User: The target is a bacterial type II toxin-antitoxin system RelE/ParE family toxin.

Target sequence: MHKYTVRIADSVVKKLSKLPTDVENKIVISIESLIHNPRPHGCKKLKARDGYRVRVGDYRIIYQIIDNILTVLVLDIGHRKDIYQ

Starting antibody Fv, numbered sequentially along each chain: VH: EVQLQQSGAELVKPGASVKLSCTASGFTLDIILIHWVKQRPEQGLEWIGRILLRVGDTKYDPKFQGKATITADTSSNAAYLQLSSLTSEDTAVYFCARQGSALDYWGQGTLVTVSS VL: DIVLTQSPASLAVSLGQRATISCRASESLESDDITFLHWYQQKPGQPPKLLIYRASNLESGIPTRFSGSGSRTDFTLTINPVEADDVATYYCQQSLSDPNAFGGGTKLEIK

Expert: Every structure and binding verdict here comes from computational prediction, not measurement.

User: Does heavy S101A with light D98E increase binding, decrease it or leave it unchanged?

Expert: Predicted binding decreases sharply. Heavy Ser101 in CDR-H3 grazes target Ile29 and Glu32, while light Asp98 in CDR-L3 hydrogen-bonds to target Thr21. The variant cannot be placed reliably on the target, so there are no new contacts to explain the drop.

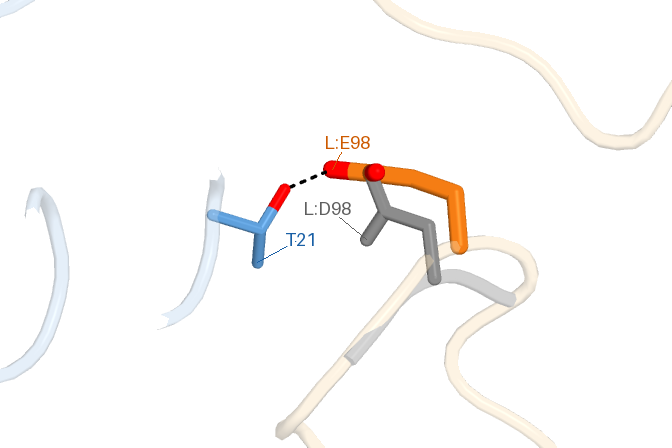
Light D98E beside target Thr21, with the old side chain gray, the new one orange and target residues blue. Dashes in these pictures mark polar contacts in a single prediction; the text counts only contacts that most of the models share.

User: Heavy S101G with light S31K: tighter, looser or the same?

Expert: Looser, as modelled. Light Ser31 in CDR-L1 hydrogen-bonds to target Lys26; lysine forms a salt bridge with target Asp22 instead, and light Phe36 loses target Ile29. Heavy Gly101 remains peripheral. Either change could be responsible.

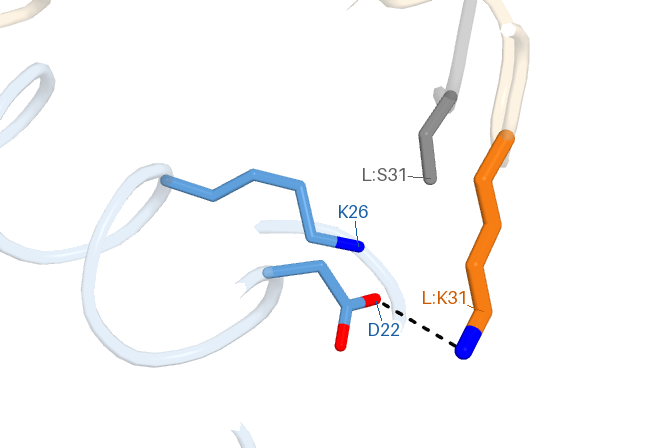
Light S31K with target Asp22 and Lys26.

User: Good or bad for binding: light S31G?

Expert: Bad, the prediction says. Glycine gives up the hydrogen bond to target Lys26, and light Phe36 again loses target Ile29. The serine hydroxyl may help seat this loop.

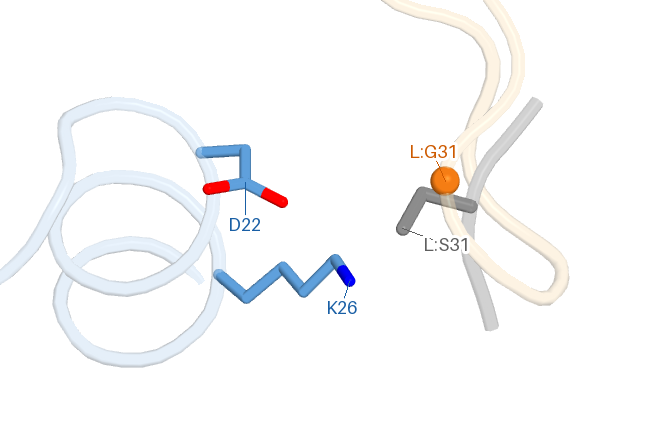
Light S31G near target Asp22 and Lys26.

User: How would you classify light I34T?

Expert: Predicted binding is essentially unchanged. Threonine rests against target Lys26 as isoleucine does, suggesting that a smaller, more polar side chain suffices at this CDR-L1 position. The starting design remains the incumbent.

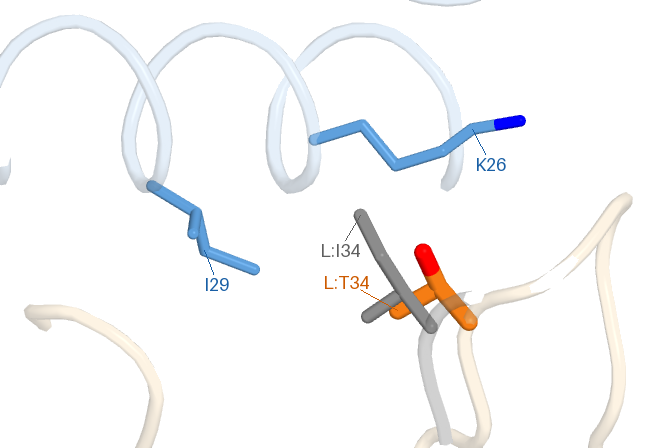
Light I34T with target Lys26 and Ile29.

User: What is the verdict on light D32G with light S95T?

Expert: About the same, as computed. Glycine removes the salt bridge to target Lys26, while light Thr95 in CDR-L3 keeps the backbone hydrogen bond to target Asn25. Light Ser31 gains bonds to target Asp22 and Lys26, which may compensate.

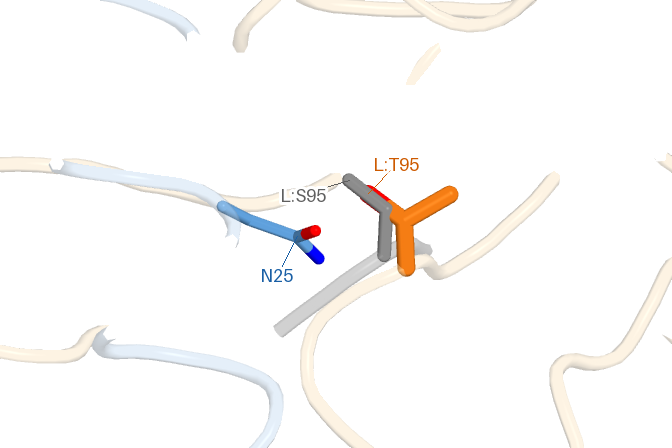
Light S95T beside target Asn25.

User: Is heavy R50I with light F36L good or bad?

Expert: Bad for predicted binding. Isoleucine removes a CDR-H2 salt bridge to target Glu24. In CDR-L1, the light Phe36 ring lies against target Asn25, Lys26 and Ile29, whereas leucine settles against Asp22. Either loss could matter.

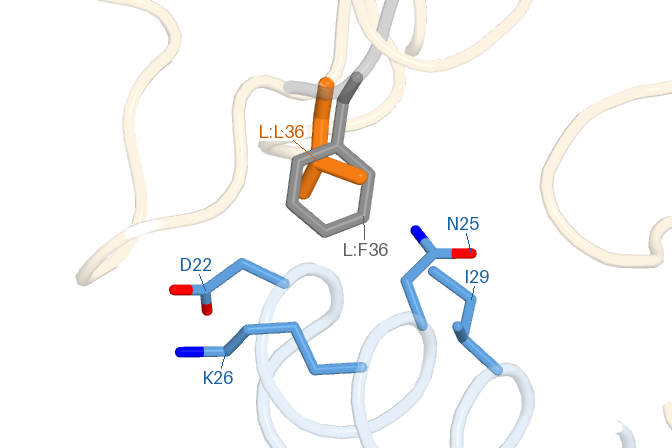
Light F36L among target Asp22, Asn25, Lys26 and Ile29.

User: What effect does heavy S101R have?

Expert: Binding is predicted to decrease. Like serine, arginine only brushes target Ile29 and Glu32, forming no salt bridge despite the nearby acid. Light Asp32 loses its packing against target Lys26, but the contacts offer no clear cause.

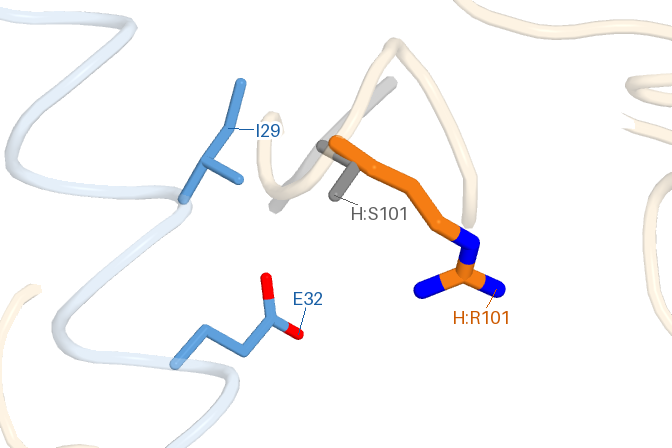
Heavy S101R near target Ile29 and Glu32.

User: Tighter, looser or the same with light S31E?

Expert: Much looser, by prediction. Glutamate turns the hydrogen bond with target Lys26 into a salt bridge, but puts negative charge beside target Asp22. With opposite charges flanking this position, neutral serine probably suits it better than either lysine or glutamate.

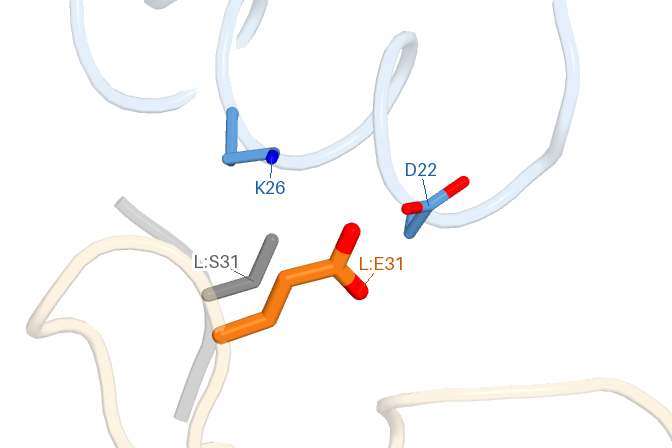
Light S31E with target Asp22 and Lys26.

User: Good or bad: heavy I31L?

Expert: Good for predicted binding, and this variant becomes the incumbent. Isoleucine in CDR-H1 contacts target Ile8 and Leu16; leucine keeps both and adds Val13. Branching farther from the backbone, it probably fits this hydrophobic patch better.

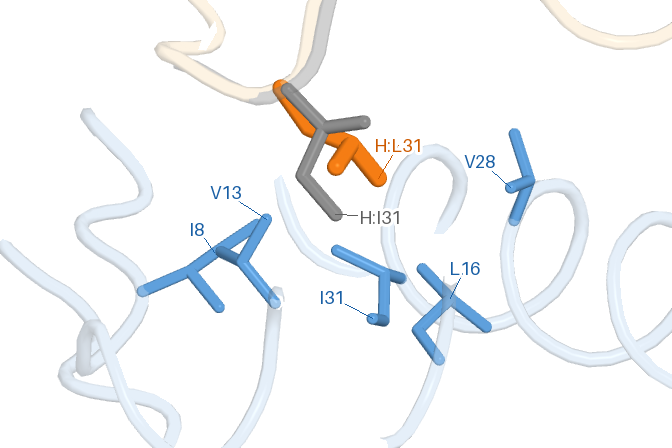
Heavy I31L among target Ile8, Val13, Leu16, Val28 and Ile31.

User: How does heavy D57L with light F36Y affect binding?

Expert: It decreases greatly in the model. Heavy Leu57 in CDR-H2 still touches target Ser17, but lacks aspartate's hydrogen bond to it and salt bridge to target Lys18. Light Tyr36 only skims the surface that phenylalanine covers, perhaps because its hydroxyl fits poorly. The two effects cannot be separated.

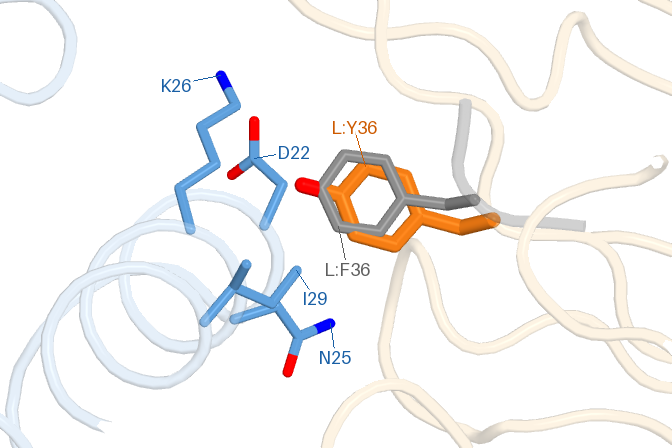
Light F36Y near target Asp22, Asn25, Lys26 and Ile29.

User: Your verdict on heavy R50Q with heavy K59Y?

Expert: Far looser, as predicted. Heavy Arg50 and Lys59 in CDR-H2 both form salt bridges with target Glu24, and the lysine also hydrogen-bonds to target Thr21 and the Leu19 backbone. Neither replacement keeps a lasting contact. Leaving Glu24 without a positive partner is a plausible cause.

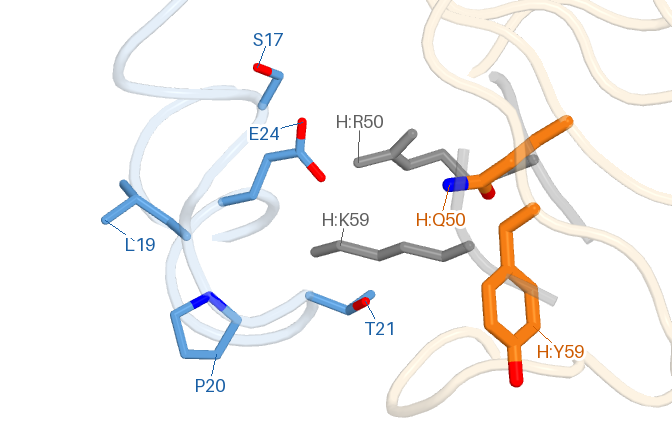
Heavy K59Y and R50Q with target Ser17, Leu19, Pro20, Thr21 and Glu24.

User: Is heavy L33I with light L96F good or bad?

Expert: Neither, the model suggests. Heavy position 33 in CDR-H1 stays at the edge of target Glu24 and Val28. Light Phe96 in CDR-L3 keeps the backbone hydrogen bond with target Asp22 and adds packing there, but heavy CDR-H2 sheds contacts.

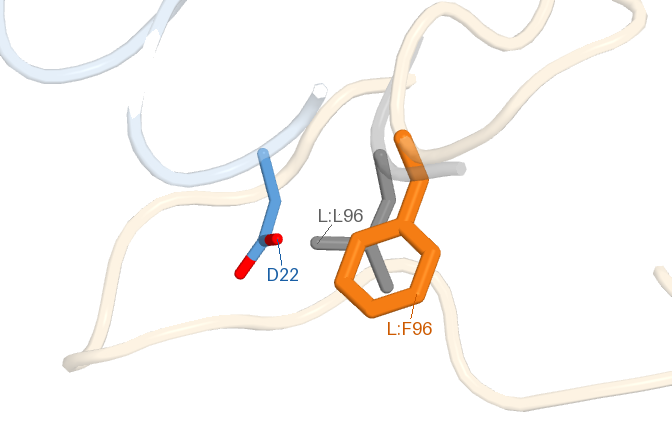
Light L96F beside target Asp22.

User: Increased, decreased or unchanged with heavy K59F?

Expert: Roughly unchanged in the prediction. Phenylalanine loses the lysine's bonds to target Leu19, Thr21 and Glu24. The lysine thus looks dispensable, possibly because heavy Arg50 still pairs with Glu24.

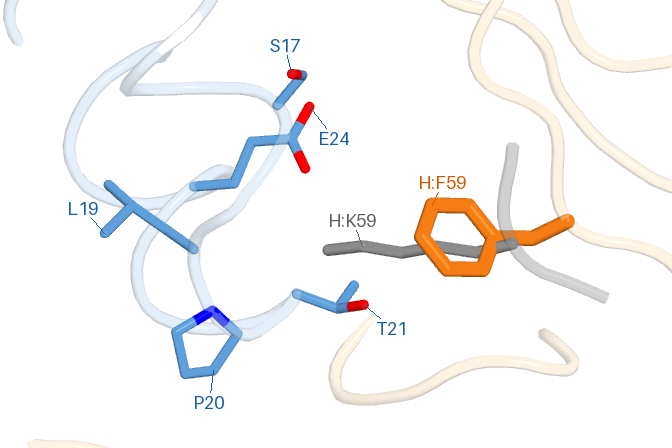
Heavy K59F near target Ser17, Leu19, Thr21 and Glu24.

User: Tighter, looser or the same for heavy L31M with heavy V55I?

Expert: Much the same, as modelled. Methionine covers target Ile8, Val13 and Leu16 as leucine does, consistent with a patch that accepts flexible hydrophobic side chains. Heavy Ile55 in CDR-H2 keeps target Val13 but loses Lys14.

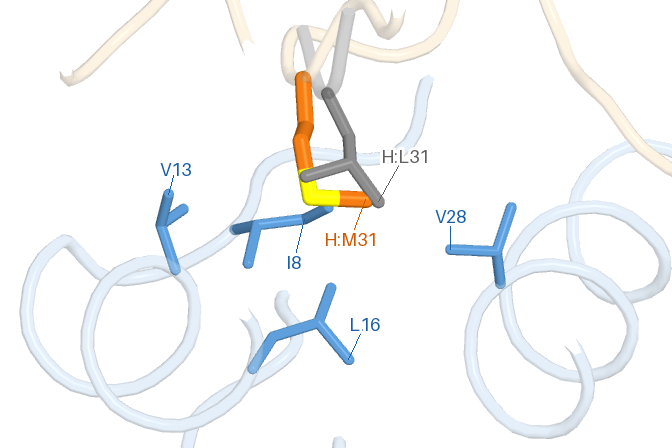
Heavy L31M among target Ile8, Val13, Leu16 and Val28.

User: Good or bad for binding: heavy K59E?

Expert: Neither, by prediction. Glutamate loses the lysine's bonds and holds no persistent contact, while heavy Arg50 gains a hydrogen bond to target Thr21. Even charge reversal is tolerated, supporting the idea that the arginine suffices here.

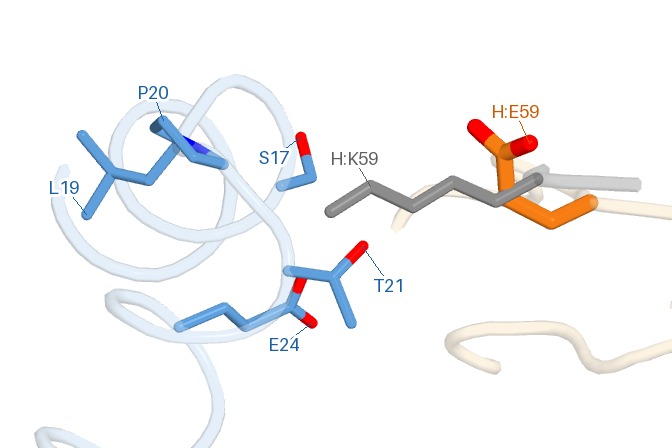
Heavy K59E near target Ser17, Leu19, Thr21 and Glu24.

User: How would you classify heavy T28P with light I34V?

Expert: Predicted binding increases, and both changes enter the incumbent. Heavy Thr28 in CDR-H1 only grazes target Thr5 and Val6 by this stage. Proline nestles against target Ile35, and both it and heavy Asp30 make backbone hydrogen bonds with Val6, although heavy Lys59 loses its bonds. Light Val34 keeps the contact with target Lys26. Proline may steady the loop along the target strand, but no variant isolates it.

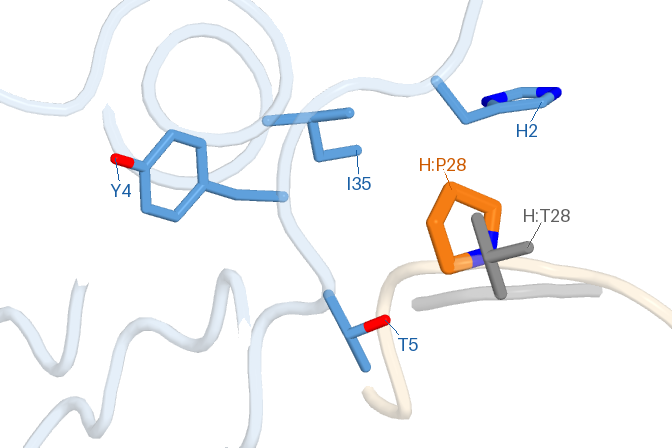
Heavy T28P with target His2, Tyr4, Thr5 and Ile35.

User: And the verdict on heavy L33H with heavy R98Y?

Expert: About the same, as computed. Histidine turns a glancing contact into a hydrogen bond with target Glu24, while tyrosine removes the CDR-H3 salt bridge to target Glu32. The CDR-H1 backbone bonds to target Val6 also disappear. Gains and losses may offset each other.

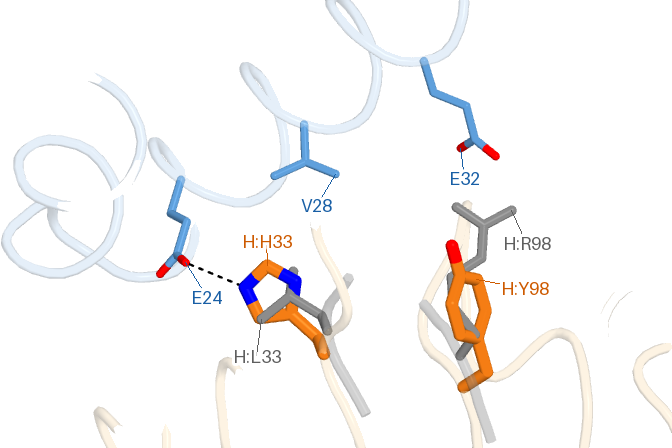
Heavy L33H and R98Y with target Glu24, Val28 and Glu32.

User: Is heavy L29T with light L96I good or bad?

Expert: Good, in the prediction, and both are carried forward. Heavy Leu29 in CDR-H1 lies against target Val6, Ile8, Ile31 and Glu32, whereas threonine makes only faint contact. Light Ile96 trades packing against target Asp22 for a backbone hydrogen bond, and light Phe36 regains target Ile29. The light-chain gains might outweigh the lost packing, but neither change can be credited alone.

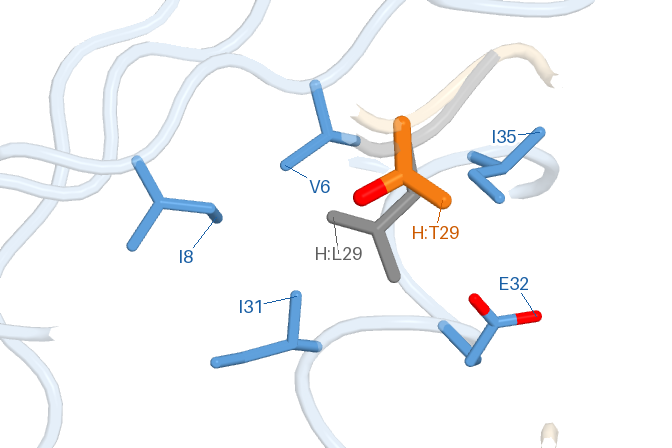
Heavy L29T among target Val6, Ile8, Ile31, Glu32 and Ile35.

User: Which design is best overall?

Expert: That last variant, which carries heavy T28P, L29T and I31L with light I34V and L96I. Its modelled interface is confident, and its predicted binding is far better than the starting design's.

Its sequence: VH: EVQLQQSGAELVKPGASVKLSCTASGFPTDLILIHWVKQRPEQGLEWIGRILLRVGDTKYDPKFQGKATITADTSSNAAYLQLSSLTSEDTAVYFCARQGSALDYWGQGTLVTVSS VL: DIVLTQSPASLAVSLGQRATISCRASESLESDDVTFLHWYQQKPGQPPKLLIYRASNLESGIPTRFSGSGSRTDFTLTINPVEADDVATYYCQQSISDPNAFGGGTKLEIK

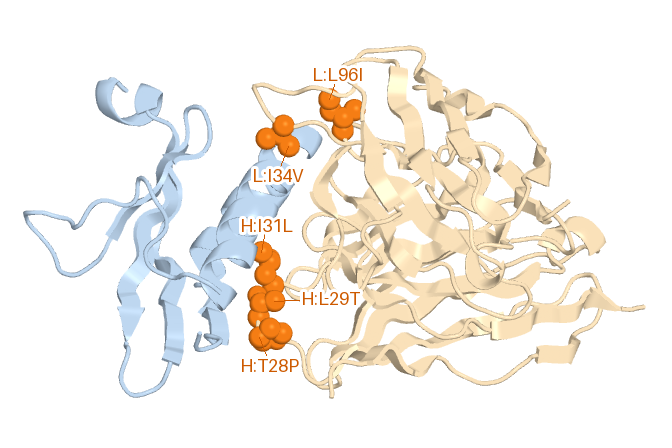
The final complex, with the target pale blue, the binder pale orange and side chains that differ from the start as orange spheres.

User: What does this target want from a binder?

Expert: The predictions favor a heavy CDR-H1 that makes backbone bonds along target Val6 and Ile8, with leucine or methionine at heavy 31 covering target Ile8, Val13 and Leu16. Proline at heavy 28, threonine at heavy 29, valine at light 34 and isoleucine at light 96 are favored as parts of paired changes.

Target Glu24 appears to need a positive partner, which heavy Arg50 supplies; heavy Lys59 is then replaceable. Heavy Arg54 also pairs with target Asp10, though no variant tests it. On the light chain, the predictions favor small, neutral Ser31 between target Asp22 and Lys26, and Phe36 against target Asn25, Lys26 and Ile29.

They disfavor charge or glycine at light 31, arginine at heavy 101, and removing both positive charges near target Glu24. Heavy Asp57, light Phe36 and light Asp98 are safest kept, although their replacements fare poorly in pairs, where the cause stays uncertain.